Engineer: The target is a polymerase beta nucleotidyltransferase domain-containing protein: MINIPEKLQQQIVQFAKKCELSRVVLFGSRARGTNRDRSDVDLAVFGKNVSDFQYMLEDEADSLLSFDVIDMGTVVSQKLKQNIEREGECLYAEV

The starting antibody Fv, numbered sequentially along each chain, is: VH: QVQLVQSGAEVKKPGASVKVSCKAFGYTFTKYFMHWVRQAPGQGLEWVGWINPKNGDTNYAQKFQGRVTMTRDTSISTAYMELSRLRSDDTAVYYCARDSVVLGALAIWGQGTMVTVSS VL: DIQMTQSPSSVSASVGDRVTIACRASESIYNFLNWYQQRPGKAPQLLIYAADSLESGVPSRFSGSGSGTDFTLTINSLQPEDFATYYCQQNYRAPVTFGGGTKLEIK

The predicted pose of the binder on its target:
């Protein structure tokens, strides 16, 4: 939310709904507010169709930024979970 | 340190409404979703819904749609759940619980508020 | 809605025993499965999140396993404080749903 263009955030939410994701969390520098203009958009995502969501970001998002998508339904280190919990901003949640 | 403190027990008659409060301490209230979960005497846990304290968005279980209203007052870090048209099977302990950002697990629970509905 | 079925509904065991509790989801919930402990008269406490991750402060004798539809909570070497009711819960899709609970009683 904080350091993502409004239009891009709306697209992320739209894609999340289309892919039936349960939660999308922004983390990293853009969630902390310490990003540079070209910093990656770091997303932790939860749900069934994460691959489709990632494809939509790469193919249809109106942005030149790169996305780093972490599927939280896979094995994720305890340290990464703790970092996302500390700094994350929820962009979309069904649950 | 981090804790949720709920309002006291309530006794209501069928047809009435009840409003339970949940005051948050020790964290940024607007960062985390607040869930409400109830437990009838001797029964399991039943999800009522959540509120996003940042913007007031809610998501209610279908069973409660039309009877439950969740609100919050960010100036006093307090969430509320109001249940209307009470009936005897609404007798339960009502918990507020804060989710985690990452996984939506309910790591922090209030102490519970007993709501008894009897004629 | 995703139904969560716990078994057994109750189990009697002795201190030092190994206990296994099962939880089955009506459709795949991947690893979006949490376990809670509830002692009599108390609020539930989170034990395990994401199927197999221990919450901070939870003793290592607790472990979770499984993915998809079949999940297990295991308690190795039961202690007196472990006699409680245990709930699984999915947070993959709304509405959030809990298993019916497993009451662990002292033999």
């Amino acid at each position: 939310m904080i350091n993502i263009p409004e239009k891009l955030q709306q697209q992320i939410v739209q894609f999340a709904k289309k892919c039936e994701l349960s939660r999308v969390v922004l983390f990293g520098s853009r969630a902390r507010g310490t990003n540079r203009d070209r910093s990656d958009v770091d997303l932790a995502v939860f749900g069934k169709n994460v691959s489709d969501f990632q494809y939509m970001l790469e193919d249809e998002a109106d942005s030149l930024l790169s996305f780093d998508v972490i599927d939280m339904g896979t094995v994720v280190s305890q340290k990464l979970k703790q970092n996302i919990e500390r700094e994350g901003e929820c962009l979309y949640a069904e649950v | 340190q981090v804790q949720l403190v709920q309002s006291g027990a309530e006794v209501k008659k069928p047809g009435a409404s009840v409003k339970v409060s949940c005051k948050a301490f020790g964290y940024t209230f607007t960062k985390y979703f607040m869930h409400w979960v109830r437990q009838a005497p001797g029964q399991g846990l039943e999800w009522v819904g959540w509120i996003n304290p940042k913007n007031g968005d809610t998501n209610y279980a279908q069973k409660f749609q039309g009877r439950v209203t969740m609100t919050r007052d960010t100036s006093i870090s307090t969430a509320y759940m109001e249940l209307s048209r009470l009936r005897s099977d609404d007798t339960a302990v009502y918990y507020c619980a804060r989710d985690s950002v990452v996984l939506g697990a309910l790591a922090i629970w209030g102490q519970g508020t007993m709501v008894t509905v009897s004629s | 809605d995703i139904q969560m079925t716990q078994s057994p509904s109750s189990v009697s065991a002795s201190v030092g025993d190994r206990v296994t509790i099962a939880c089955r989801a009506s459709e795949s919930i991947y690893n979006f499965l949490n376990w809670y402990q509830q002692r009599p008269g108390k609020a539930p406490q989170l034990l395990i999140y994401a199927a197999d991750s221990l919450e901070s402060g939870v003793p290592s004798r607790f472990s979770g396993s499984g993915s998809g539809t079949d999940f297990t909570l295991t308690i190795n070497s039961l202690q007196p404080e472990d006699f409680a009711t245990y709930y699984c819960q999915q947070n993959y899709r709304a509405p959030v749903t809990f298993g019916g609970g497993t009451k662990l009683e002292i033999k």

Analyst: All structures and binding effects here are predictions, not measurements.

Engineer: L:Y30, in the light chain's CDR-L1, grazes target K48. I only have budget for replacements that improve binding. Does L:Y30E qualify?

Analyst: It doesn't; predicted binding is flat. Glutamate only skims G47, K48 and G73 (target residues carry no prefix), apparently forming no useful charge pair. The starting design remains the parent.

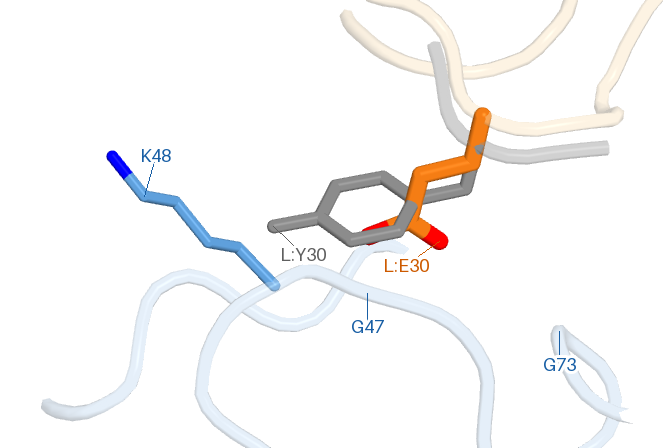
L:Y30E near G47, K48 and G73, with the old side chain gray, the new one orange and target residues blue. Only one of the repeated predictions is pictured each time, with dashes for its possible hydrogen bonds; the text follows the consensus of the predictions, so the two can differ.

Engineer: H:F33, in the heavy chain's CDR-H1, rests against C90 and A93. Is H:F33W harmful or helpful?

Analyst: Neither; it is modelled as roughly neutral and isn't kept. Tryptophan retains A93 but loses C90, so the larger ring seems to offer no advantage.

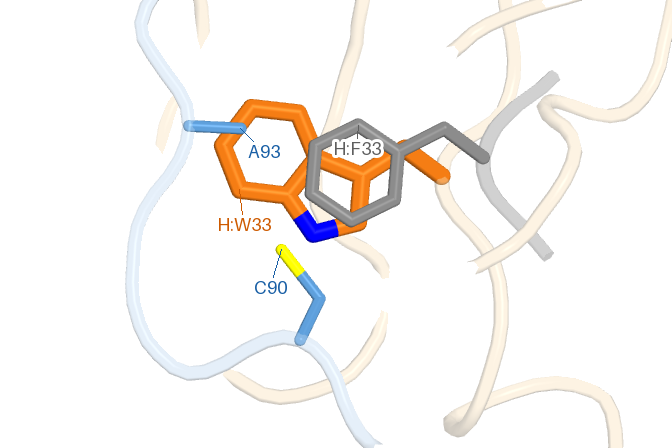
H:F33W with target C90 and A93.

Engineer: In CDR-L3, L:R93 forms a salt bridge with E20, while L:A94 touches E94 and hydrogen-bonds to it through the backbone. What would you anticipate from L:R93K+L:A94N?

Analyst: A steep decline in predicted binding, so the parent stays. Neither new residue can be placed reliably, which leaves the cause unclear.

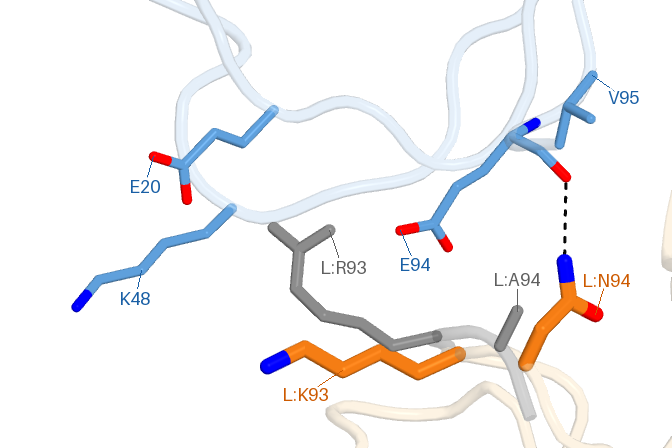
L:R93K+L:A94N with target E20, K48, E94 and V95.

Engineer: L:Y92 in CDR-L3 contacts G47, hydrogen-bonds to K48's backbone and bonds to S22 through its own. What is the net effect of L:Y92L?

Analyst: A net gain in predicted binding, making this the parent. Leucine keeps only the S22 bond, but H:S100 gains hydrogen bonds to R23 and E85. The benefit may be indirect, through how CDR-H3 settles.

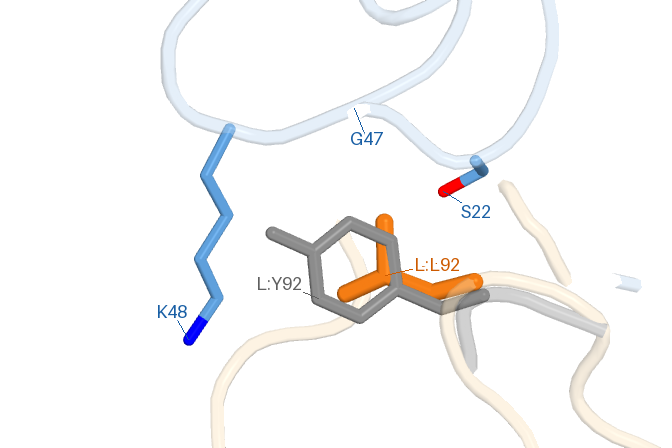
L:Y92L with target S22, G47 and K48.

Engineer: H:D99 in CDR-H3 makes a salt bridge with R23; L:S28 in CDR-L1 has no stable contact. Consider H:D99E+L:S28Y. Does it raise, lower or preserve binding?

Analyst: It lowers predicted binding sharply and is dropped. The new residues' positions are uncertain. A longer acid might disturb the R23 pairing, but either replacement could be responsible.

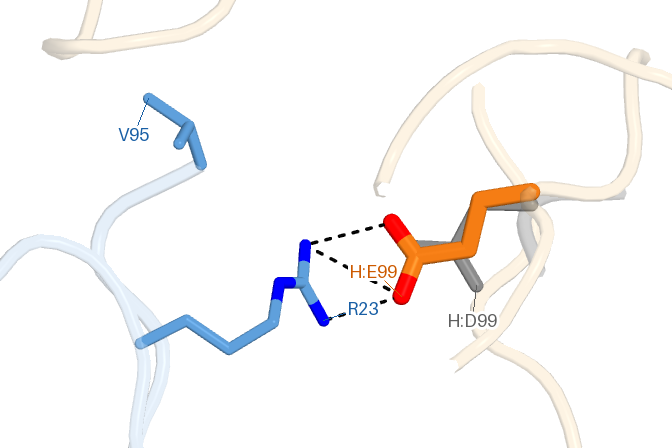
H:D99E with target R23 and V95.

Engineer: H:S100 in CDR-H3 hydrogen-bonds to E85 and, through its backbone, to R23. Does H:S100G qualify for my budget?

Analyst: It doesn't; computed binding is level. Glycine keeps the R23 bond and loses the one to E85, suggesting that the serine hydroxyl is dispensable.

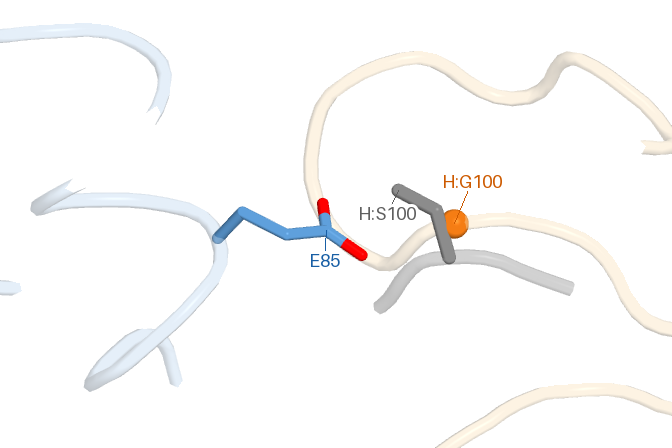
H:S100G with target E85.

Engineer: H:S100 therefore retains both bonds, and H:N59 in CDR-H2 hydrogen-bonds to E94's backbone. Is H:N59T+H:S100M harmful or helpful?

Analyst: Very harmful in the prediction, so the parent stands. Threonine merely brushes V95, methionine lies against E85, and all three hydrogen bonds disappear. Packing on C90, E94 and V95 also thins. Losing those bonds plausibly matters, though the two effects aren't separated.

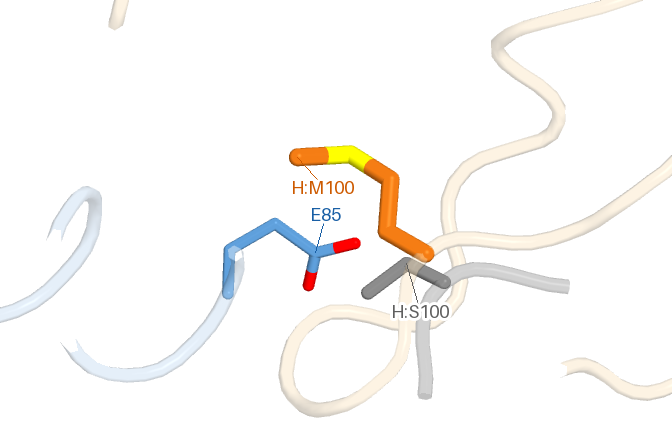
H:S100M with target E85.

Engineer: In this parent, L:R93 sits near the similarly charged K48. What would you anticipate from L:R93K alone?

Analyst: Essentially no change in predicted binding, and it isn't kept. Lysine leaves the same positive charge beside K48. This points toward L:A94N in the earlier decline, although that trial has a different parent.

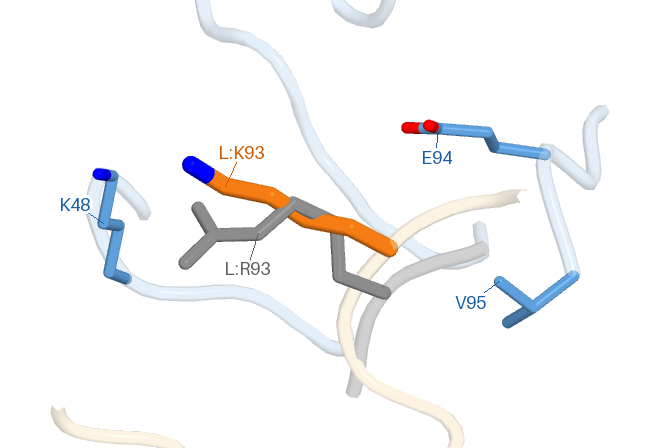
L:R93K with target K48, E94 and V95.

Engineer: L:S53 in CDR-L2 lightly touches Q78 and K81. What is the net effect of L:S53T?

Analyst: No net effect is predicted, so serine stays. Threonine just reaches K81, and its extra methyl group probably has little to rest against.

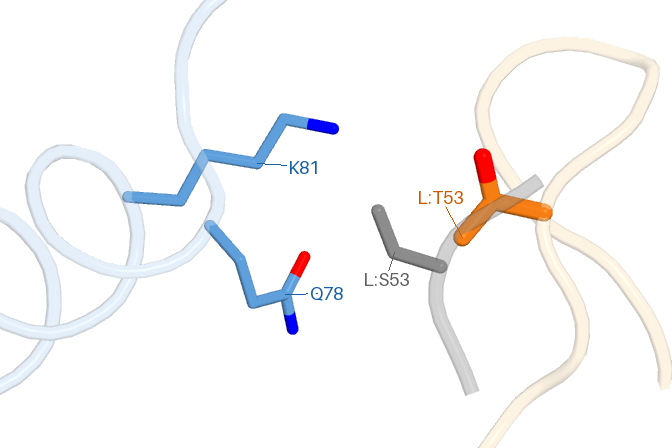
L:S53T with target Q78 and K81.

Engineer: H:L103 in CDR-H3 makes only glancing contact with F46 and E85. Does H:L103S raise, lower or preserve binding?

Analyst: It preserves modelled binding, leaving the parent unchanged. Serine grazes R23 and F46, while the bonds from H:S100 to E85 and L:L92 to S22 vanish. Leucine's bulk seems unnecessary here.

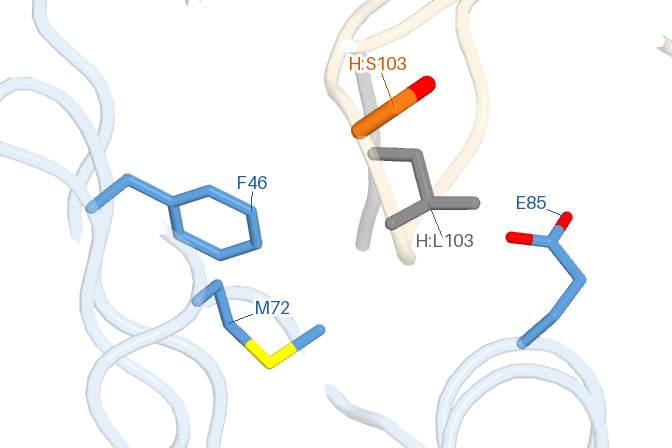
H:L103S with target F46, M72 and E85.

Engineer: H:V101 in CDR-H3 touches G88 and bonds to R23 through its backbone; L:Y30 now leans on K48. Does H:V101L+L:Y30I earn a place in my budget?

Analyst: It does; predicted binding goes up, and this becomes the parent. Both positions keep their contacts, and new backbone hydrogen bonds join H:L101 to E85 and L:S28 to K48. These aliphatic side chains may seat the loops better, but neither can take sole credit.

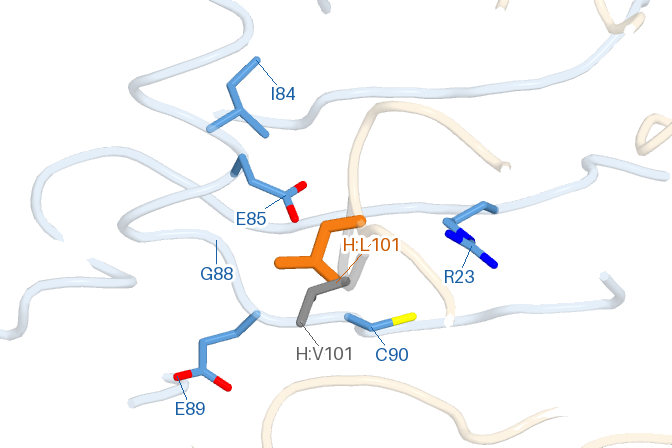
H:V101L with target R23, I84, E85, G88, E89 and C90.

Engineer: H:L103 now has no consistent target contact. Is H:L103S harmful or helpful in this parent?

Analyst: Helpful, by prediction, and it is carried forward. Serine again grazes R23 and F46. L:N31 and L:F32 gain contacts with M72, and L:N91 with V95, although H:V102 loses packing against I84 and E85. A small residue may let the light chain settle closer, a benefit that apparently depends on the surrounding replacements.

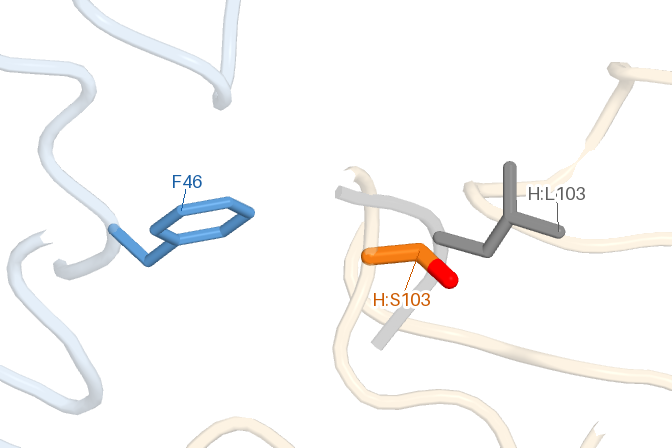
H:L103S with target F46.

Engineer: H:V102 in CDR-H3 contacts K81, and L:L92 contacts G47 and K48. Their backbones bond to E85 and S22, respectively. What would you anticipate from H:V102K+L:L92Y?

Analyst: Essentially no computed change, so neither is kept. Those contacts persist, lysine adds packing against E85, and H:R98 forms a salt bridge with it. However, L:E27 and L:S28 lose their links to K48, and H:L101 its bond to R23. Gains and losses may cancel.

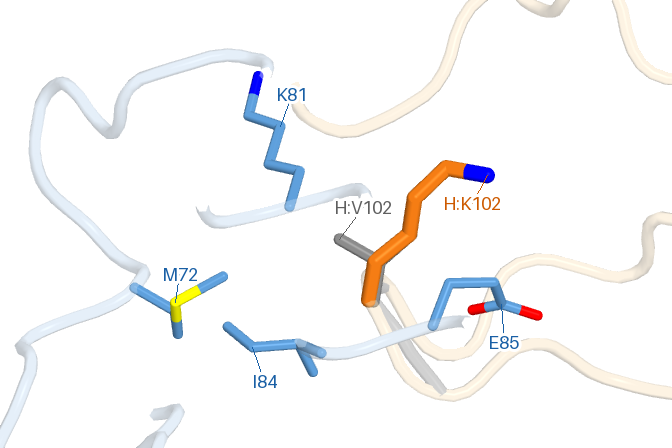
H:V102K with target M72, K81, I84 and E85.

Engineer: H:W50 in CDR-H2 covers E94 and V95 and bonds to E94's backbone; H:S103 skims R23 and F46. What is the net effect of H:W50Q+H:S103M?

Analyst: A large net loss in predicted binding, so the parent holds. Glutamine bonds to the backbones of A93 and E94 and touches V95, while methionine meets F46. Yet H:S100 and H:L101 lose their bonds to R23, as does L:N31 to M72. Removing the aromatic ring, enlarging H:S103, or both could be the cause.

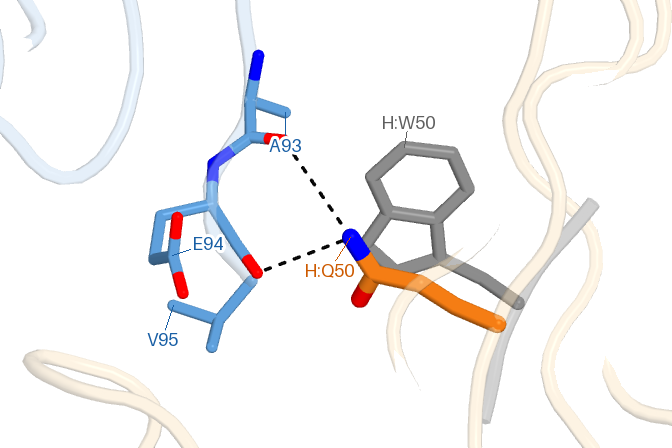
H:W50Q with target A93, E94 and V95.

Engineer: H:G104 in CDR-H3 scarcely reaches R23. Consider H:G104L. Does it raise, lower or preserve binding?

Analyst: It preserves predicted binding, and glycine stays. Leucine nestles against R23 and F46, but the hydrogen bonds from H:W50 to E94 and H:S100 to R23 go, perhaps offsetting the added packing.

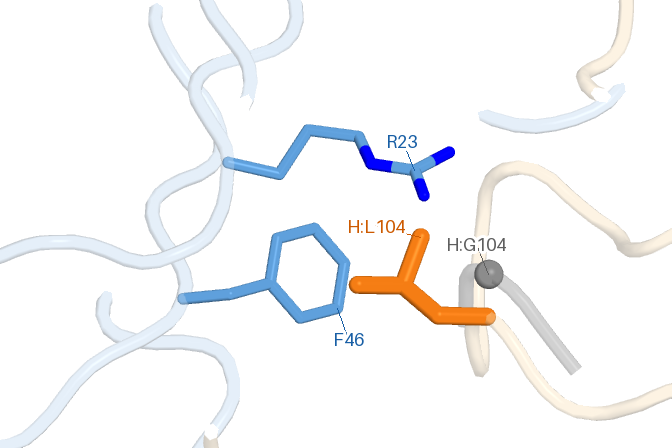
H:G104L with target R23 and F46.

Engineer: H:S103 still only brushes R23 and F46. Does H:S103W qualify as an improvement?

Analyst: It doesn't; predicted binding falls steeply. Tryptophan presses against F46 and M72, but the bonds from L:N31 to M72 and H:Y32 to E85 are lost. Its bulk probably displaces neighbouring contacts, which would also fit the H:S103M trial.

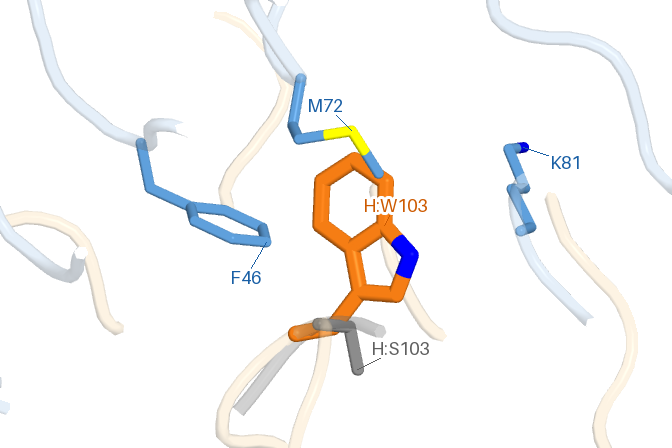
H:S103W with target F46, M72 and K81.

Engineer: Which design ranks best overall?

Analyst: The one carrying H:V101L+H:L103S+L:Y30I+L:Y92L. It is predicted to bind far better than the start, with a confidently modelled interface. Its sequence is: VH: QVQLVQSGAEVKKPGASVKVSCKAFGYTFTKYFMHWVRQAPGQGLEWVGWINPKNGDTNYAQKFQGRVTMTRDTSISTAYMELSRLRSDDTAVYYCARDSLVSGALAIWGQGTMVTVSS VL: DIQMTQSPSSVSASVGDRVTIACRASESIINFLNWYQQRPGKAPQLLIYAADSLESGVPSRFSGSGSGTDFTLTINSLQPEDFATYYCQQNLRAPVTFGGGTKLEIK

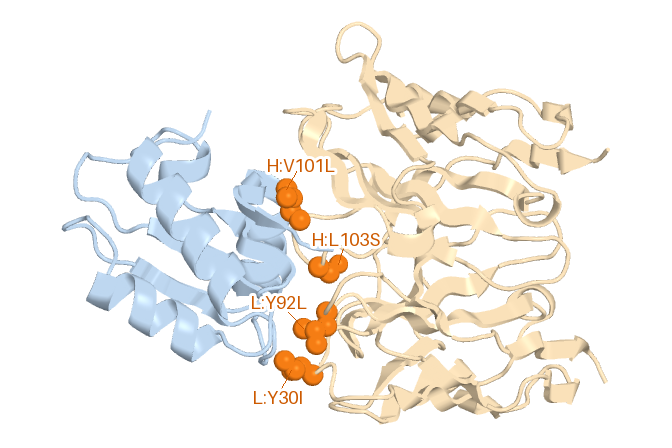
The final complex, with the target pale blue, the binder pale orange and side chains that differ from the start as orange spheres.

Engineer: What does this target want from a binder?

Analyst: The predictions favor a CDR-H3 whose backbone, from H:S100 through H:V102, hydrogen-bonds to R23 and E85. They favor aliphatic H:L101 and L:I30 as a pair, against G88 and K48 respectively, and alongside them a small serine at H:103. On the light chain, aromatic L:F32 covers F46, polar L:N31 bonds to M72's backbone, and leucine suits L:92, although tyrosine is tolerated there together with H:V102K.

Along the target's C90 to V95 stretch, they favor retaining aromatic H:F33 and H:W50, hydrogen-bonding H:N59 and small L:A94. The evidence for the last three, and for keeping H:D99, comes from paired replacements and is less certain. They argue against a bulky residue at H:103, and against adding packing at the cost of backbone hydrogen bonds.